# A nanobody at the surface of SecB

The starting design was a 118-residue nanobody (VHH) modelled against SecB, a protein-export chaperone from Lactobacillales. It sat across the target's strands, with CDR2 on their face and CDR3 reaching toward the neighbouring helices.

Target sequence: MTKENEQPVIYFQAYKIEKFSYIKKDNSKNTDSDEKKEEPFRISVSPGYDETNSRAVIEVHVIFNNDDISVDIAVNGYFDLVDGKTENFEKYLVINGTAILFPYIRSMVSMLTSLDNEHAILLPTINTKNLWNNKDK

Starting nanobody: QWQLVESGGGLVQAGGSLRLSCTASGFTFSNNNMGWYRQTAGNEREWVAFIFPSGSTSYADSVKGRFTISRDNAKNTVYLQMNSLKPEDTAVYYCAAWRVYSATPSHWGQGTPVTVSS

Co-folded model of the target and the binder:
């Protein structure tokens, strides 16, 4: 086994929006008591494998909150595994699969908020290796 | 400790329906993939359905249109509604749970037998 065989490649085939919630907050009303407890940004990933279609699946779930908006988006990505279900496919799916899907989510938020606000809201940069490295937290 | 307890299995005539339930404890149920597998004698365990934390679902081709997986996060329970049952659906059905960031199940229930008679 060589270095080129230790890094299996996933192929992105499709995505599907499973949940899309975008809510504007009422800035003319003081609601500070509970909104400060909302997590400003959370990303959660859930890898899976569809045995029937021999296809990897990852769900990326993003929650974003600030004083103006609340976003709750879940997107499923469907991937083919180059060498099938190898020992490391979960790692590549979580790291690389999320990196492939997150820009779609970022673009959805920025595009919609640019139409409804003076400035587009840009989701934070993420390091998908940290998702995997922190999986036992 | 993670615990999964299935119920709802039994004997049913072909064309009938059963609803399996699986109650989970020992973890934050709402953050985890849940699913169902089944096993017939002499064969490997076969995936049937699974459900993401968001509620989105995926099904084996052999059960699409007949089986529905759902979850109730308030009750820490996942369900499998099995309609239009066939003798081929006879198996022991296992509830399965995934650890966060795992693509394969880490925990299993004891199984609940389902028998579909002709």
């Amino acid at each position: 086994m060589t270095k080129e065989n230790e890094q299996p490649v996933i192929y992105f085939q499709a995505y599907k929006i499973e949940k899309f919630s975008y809510i504007k907050k009422d800035n003319s009303k003081n609601t500070d008591s509970d909104e400060k407890k909302e997590e400003p940004f959370r990303i959660s990933v859930s890898p899976g494998y569809d045995e029937t279609n021999s296809r990897a699946v990852i769900e990326v779930h993003v929650i974003f909150n600030n004083d103006d908006i609340s976003v709750d988006i879940a997107v499923n990505g469907y991937f083919d595994l180059v060498d099938g279900k190898t020992e490391n496919f979960e790692k590549y799916l979580v790291i690389n699969g999320t990196a492939i899907l997150f820009p779609y989510i970022r673009s959805m938020v920025s595009m919609l908020t640019s139409l409804d606000n003076e400035h587009a809201i840009l989701l934070p940069t993420i390091n998908t290796k940290n998702l995997w490295n922190n999986k036992d937290k | 400790q993670w615990q999964l307890v299935e119920s709802g299995g039994g004997l049913v005539q072909a064309g009938g329906s059963l609803r399996l339930s699986c109650t989970a404890s020992g973890f934050t149920f709402s953050n985890n993939n849940m699913g169902w597998y089944r096993q017939t004698a002499g064969n490997e365990r076969e995936w049937v359905a699974f459900i993401f934390p968001s509620g989105s679902t995926s099904y084996a081709d052999s059960v699409k249109g007949r089986f529905t997986i759902s979850r109730d996060n308030a009750k820490n329970t996942v369900y499998l509604q099995m309609n239009s049952l066939k003798p081929e659906d006879t198996a022991v059905y296992y509830c399965a749970a995934w650890r966060v960031y795992s693509a394969t199940p880490s925990h299993w229930g004891q199984g609940t037998p389902v028998t579909v008679s002709s």

Every verdict on binding here was computed from structures that were themselves predicted, and nothing was measured. Residues are numbered sequentially along each chain, without an antibody numbering scheme.

In CDR2, binder Phe52 rested against target Ser46, Val57, Glu59 and Asn76, while binder Ser54 and Ser56 hydrogen-bonded to that same glutamate. Binder Phe50 covered target Gly48, and Asn33 of CDR1 bonded to the backbone of target Pro47. In CDR3, Tyr101 and Ala103 lay where strand met helix. The framework also took part, with binder Trp47 against target Asp50 and Glu51, and binder Asp61 against target Thr52.

Each round made one or more replacements in the reference, meaning the best design up to that point, and was judged against it.

## The CDR2 serines and the CDR3 loop

Round 1 introduced p.Ser54Arg/p.Ser56Leu into CDR2. Both serines had hydrogen-bonded to target Glu59, and binder Ser56 had also bonded to target Asn76 and touched Glu18. The variant was predicted to lose affinity for SecB. It could not be placed reliably, so its contacts were unknown. Arginine might seem a natural partner for a glutamate, but the loss of small, well-placed hydroxyl groups probably outweighed any attraction. Neither replacement could be blamed separately.

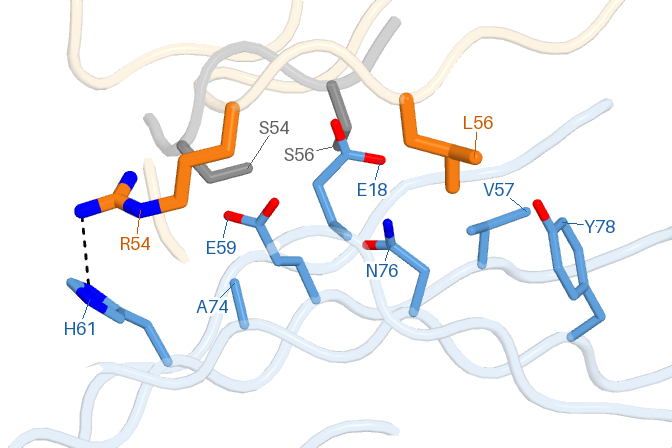
The p.Ser54Arg/p.Ser56Leu site is shown with old side chains in gray, new ones in orange and target residues, including Glu18, Glu59 and Asn76, in blue. The close-ups each come from a single predicted structure, whose polar contacts are dashed; the description keeps to bonds found in a majority of the models.

Round 2 made p.Thr104Arg in CDR3, where the threonine had only grazed target Glu90. Placed in the reference, the replacement seemed unfavorable to predicted binding. No dependable arrangement of the complex emerged, and thus no evidence of a salt bridge. The compact, branched threonine may have suited the loop better than a long, flexible side chain.

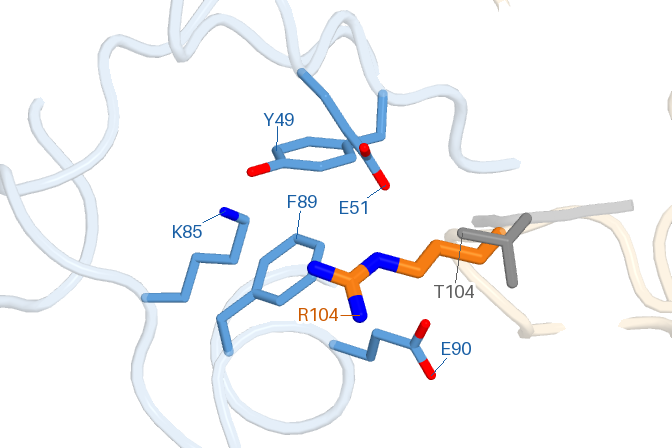
The p.Thr104Arg site is shown with target Tyr49, Glu51, Lys85, Phe89 and Glu90.

Round 3 combined p.Tyr101Asp/p.Ser102His in the same loop. The tyrosine had leaned on target Val45, Leu131 and Lys135, while the serine had brushed target Pro47 and Glu90. In silico, the pair lowered affinity, and the starting design remained the reference. The variant's position was uncertain. Putting a short, charged group against largely nonpolar surface was a plausible cause, although the histidine may have contributed.

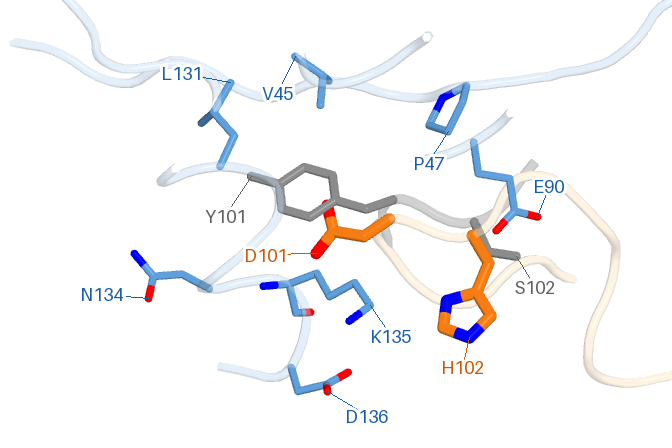
The p.Tyr101Asp/p.Ser102His variant is laid onto the earlier design's pose, near target Val45, Pro47, Glu90, Leu131 and Lys135.

## The C-terminal side of CDR3

Round 4 made p.Ser106Thr, at a binder position with no persistent contact with SecB. With this replacement, computed affinity climbed, and the variant became the reference. The threonine made no lasting contact either, so the contacts did not explain the gain. Its branched side chain may have steadied the base of the loop.

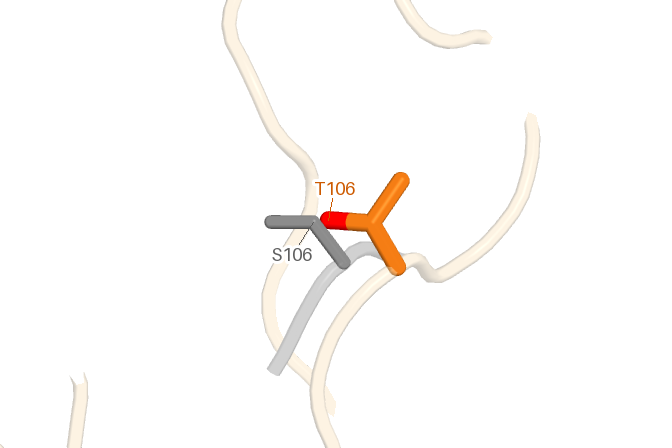
The p.Ser106Thr site is shown, with no target residue close enough to be drawn.

Round 5 returned to p.Thr104Arg, now alongside binder Thr106. Here the threonine at 104 had lightly touched target Lys85 and Glu90. The model indicated a greatly weakened interface and gave the variant no trustworthy placement. Arginine had thus fared poorly in both backgrounds. Besides any effect on loop shape, the target's lysine may have offset the attraction of its glutamate.

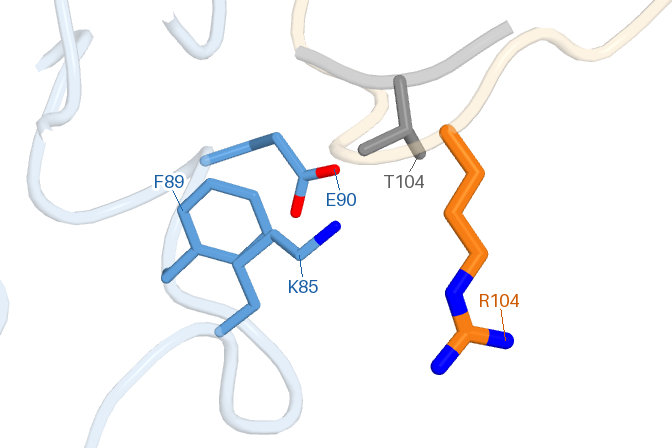
The p.Thr104Arg variant is laid onto the earlier design's pose, beside target Lys85, Phe89 and Glu90.

Round 6 tested p.Ala103Arg. The alanine had nestled among target Pro47, Gly48, Phe89 and Glu90, with its backbone hydrogen-bonded to Glu90 and to the backbone of target Tyr49. The variant was predicted to lose much of its affinity, and its contacts could not be assigned. A site fitted around a methyl group probably could not admit arginine without pulling those backbone bonds apart.

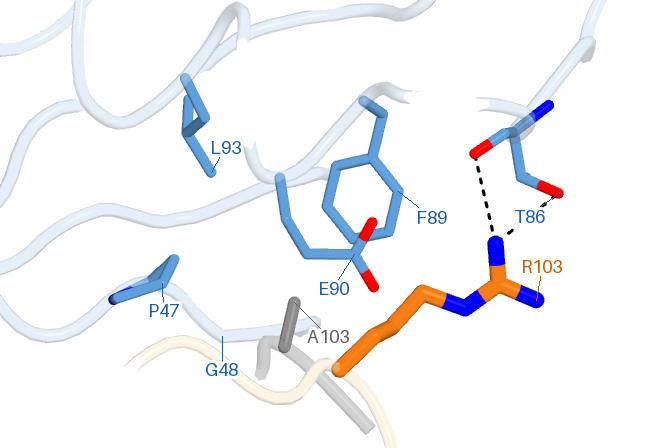
The p.Ala103Arg site is shown among target Pro47, Gly48, Thr86, Phe89, Glu90 and Leu93.

## The surfaces around target Glu59 and Glu90

Round 7 made p.Pro53Ile in CDR2, where the proline had only glancing contact with target Ser46 and Glu59. In the reference, this replacement appeared strongly unfavorable to modelled binding. The variant found no well-defined seat. Because proline restricts the backbone, it may have served mainly to hold the neighbouring binder Phe52 and Ser54 in position.

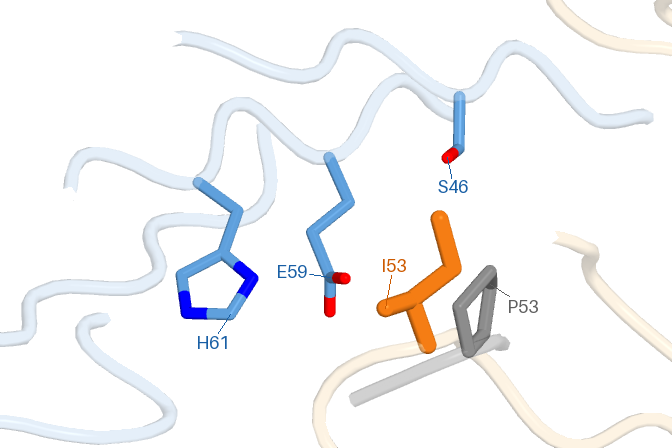
The p.Pro53Ile site is shown beside target Ser46, Glu59 and His61.

Round 8 tried p.Ala103Trp, again replacing the alanine that fitted against target Pro47, Gly48, Phe89 and Glu90 and paired with the backbone of target Tyr49. By calculation, affinity was expected to fall sharply. No reliable complex was obtained. Since an aromatic side chain had fared as poorly as a charged one, bulk was the likeliest shared problem.

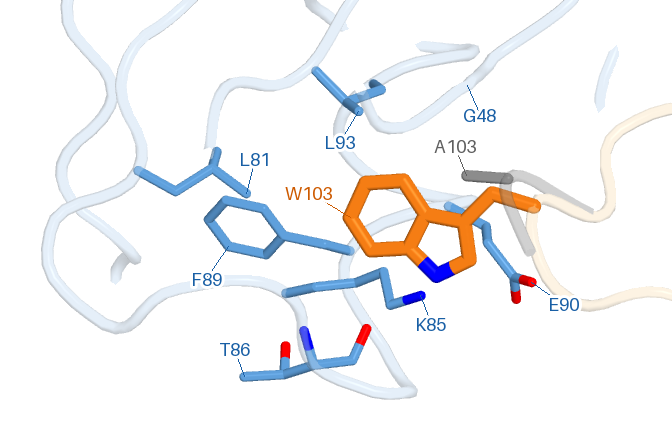
The p.Ala103Trp site is shown with target residues including Gly48, Leu81, Phe89, Glu90 and Leu93.

Round 9 made p.Ser102Gly in CDR3, removing a side chain that had skimmed target Pro47 and Glu90. With glycine there, predicted affinity dropped steeply, and the binding geometry was unresolved. Such faint contacts hardly accounted for so large a loss. Glycine may instead have loosened the backbone between binder Tyr101 and Ala103, making the bound shape costlier to adopt.

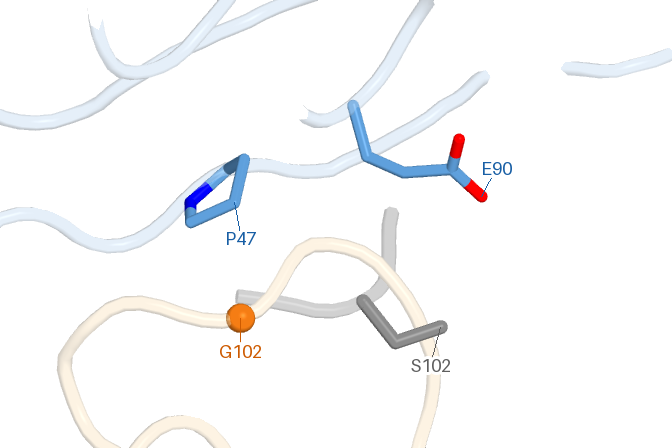
The p.Ser102Gly site is shown beside target Pro47 and Glu90.

Round 10 paired p.Phe52Thr/p.Ser56Phe in CDR2. The phenylalanine had covered target Ser46, Val57 and Glu59, and the serine had touched target Glu18 and bonded to Glu59. According to the model, the interface was severely weakened. No new contacts could be established. A ring at binder position 56 apparently could not make up for the lost ring and hydroxyl, although the two replacements were not tested apart.

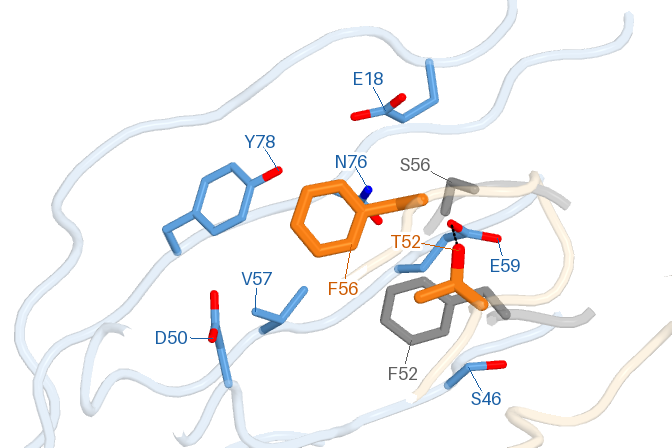
The p.Phe52Thr/p.Ser56Phe site is shown with target residues including Glu18, Ser46, Val57, Glu59 and Asn76.

Round 11 made p.Ser54Lys alone, replacing a hydrogen-bond partner of target Glu59. The variant was predicted to suffer a large loss of affinity and could not be positioned with any certainty. Taken with round 1, this suggested that the glutamate was better served by a short hydrogen-bond donor than by a long cation, which may have lacked room.

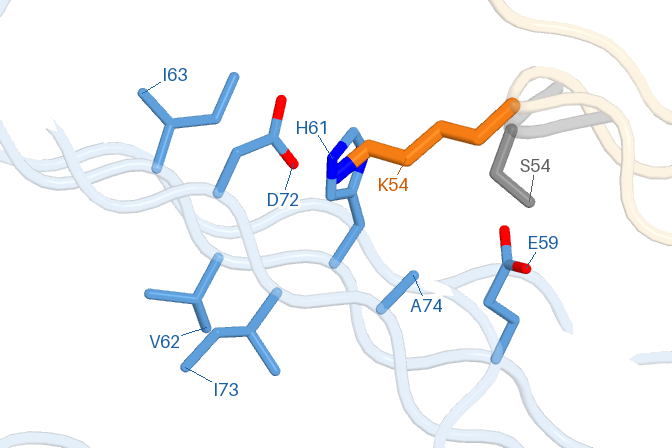
The p.Ser54Lys variant is laid onto the earlier design's pose, near target residues including Glu59, His61 and Asp72.

Round 12 combined p.Pro53Ile/p.Thr106Ser. The proline had grazed target Ser46 and Glu59, while the threonine had no regular partner on SecB. Together the replacements seemed highly unfavorable to predicted binding, and the reference kept both residues. The variant's placement was doubtful. The result agreed with rounds 4 and 7, which had separately favored threonine and proline at these positions.

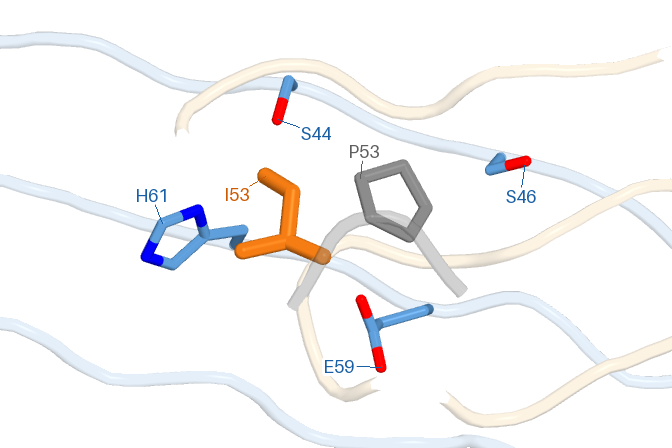
The p.Pro53Ile replacement is shown with target Ser44, Ser46, Glu59 and His61.

## The interface rim and the aromatic contacts

Round 13 introduced p.Asn32Tyr/p.Ser102Glu. The asparagine, in CDR1, had made no sustained contact, and the serine had lightly met target Pro47 and Glu90. In silico, the pair raised affinity, and both replacements entered the reference.

Binder Tyr32 still had no steady partner, and Glu102 only brushed the same residues as the serine had. The contacts shifted elsewhere. Binder Asn33 moved its hydrogen bond from the backbone of target Pro47 to Ser46, and binder Phe50 gained contact with target Tyr49 and Val57. Meanwhile, binder Trp47 left target Glu51 and binder Asp61 left target Thr52. A small reseating of the nanobody may have produced the gain, but neither replacement could be credited alone.

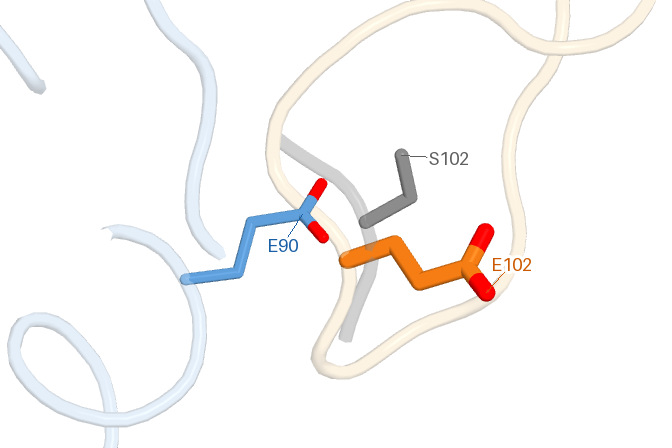
The p.Ser102Glu replacement is shown beside target Glu90.

Round 14 made p.Ser58Ala in CDR2, where the serine had rested against target Val57. With alanine in place, modelled affinity rose, and the variant became the reference. The alanine kept that contact, while binder Phe50 lost its own with the valine. A methyl group probably suited this nonpolar neighbour better than a hydroxyl, which is costly to withdraw from water.

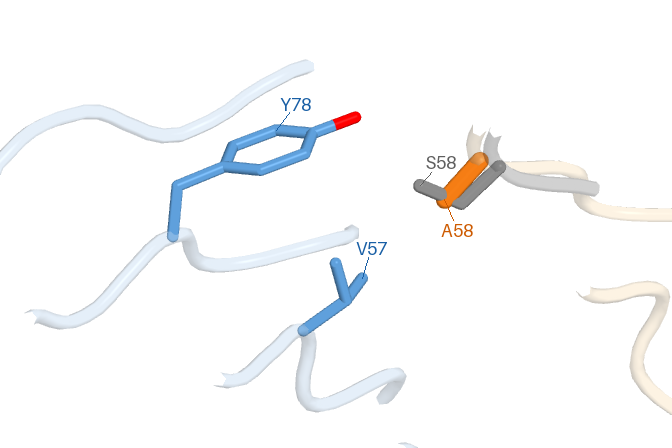
The p.Ser58Ala site is shown with target Val57 and Tyr78.

Round 15 changed aromatic residues in CDR2 and CDR3 through p.Phe52Asn/p.Tyr101Trp. The phenylalanine had lain over target Ser46, Pro47, Val57 and Glu59. The tyrosine had contacted target Val45, Val94 and Lys135, and shared a backbone hydrogen bond with Val45. The model reported a far weaker interface, with no credible placement. As in round 10, a small polar residue at binder position 52 may have left the target's strands poorly covered, but tryptophan could also have crowded its site.

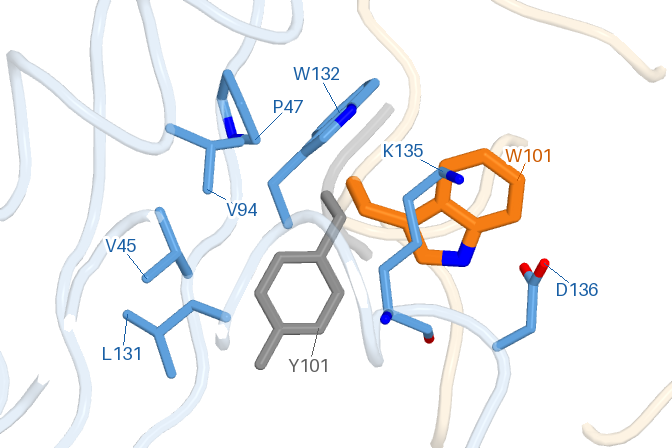
The p.Tyr101Trp replacement is laid onto the earlier design's pose, near target residues including Val45, Val94, Leu131 and Lys135.

Round 16 made p.Glu102Phe, where the binder's glutamate had just reached target Pro47 and Glu90. The variant was predicted to keep roughly the affinity of the reference and was not carried forward. The new ring settled against target Glu90, Trp132 and Lys135, and binder Ala103 gained contact with target Gly48. The added contact brought no clear benefit, perhaps because shielding charged groups from water offset the packing.

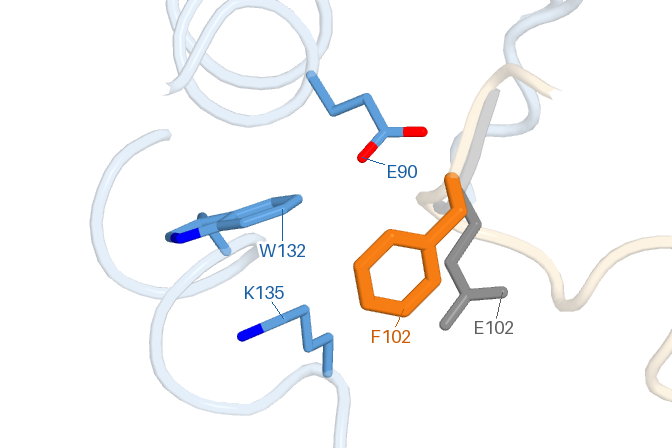
The p.Glu102Phe site is shown with target Glu90, Trp132 and Lys135.

## The interface as a whole

The best design was the reference from round 14, carrying p.Asn32Tyr/p.Ser58Ala/p.Ser102Glu/p.Ser106Thr. It was predicted to bind far better than the starting nanobody, and its interface was modelled with confidence.

Final nanobody: QWQLVESGGGLVQAGGSLRLSCTASGFTFSNYNMGWYRQTAGNEREWVAFIFPSGSTAYADSVKGRFTISRDNAKNTVYLQMNSLKPEDTAVYYCAAWRVYEATPTHWGQGTPVTVSS

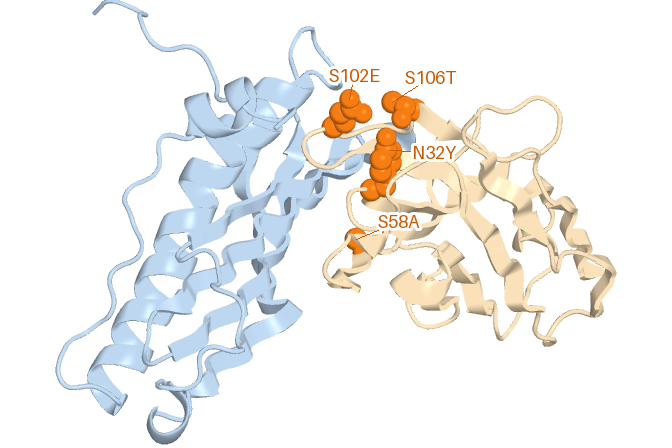
The whole final complex is shown with SecB in pale blue, the nanobody in pale orange and the side chains that differ from the start as orange spheres.

The central contacts survived, and several unchanged residues had partners not seen at the start. Binder Asp61 and Arg99 formed salt bridges with target Arg55 and Asp136, respectively. Binder Trp98 hydrogen-bonded to the backbone of target Pro47, the backbone of binder Thr57 bonded to target Asn76, and binder Thr104 lay against target Tyr49.

On this surface of SecB, the predictions favored a binder held by both CDR2 and CDR3. In CDR2, that meant an aromatic ring at position 52 over the target's strands, small hydroxyl side chains at 54 and 56 for target Glu59, and alanine at 58 against target Val57. In CDR3, it meant tyrosine at 101 and a very small side chain at 103, with their backbones bonded to target Val45 and Tyr49. The evidence for binder positions 52, 56 and 101 came only from paired replacements and was less secure.

The predictions also favored binder Pro53, Thr104 and Thr106, possibly for loop shape. Binder position 102 accepted glutamate or phenylalanine alongside Tyr32. The changes to avoid were glycine at 102, bulk at 103, and long positive side chains at 54 or 104, even with a target glutamate close by.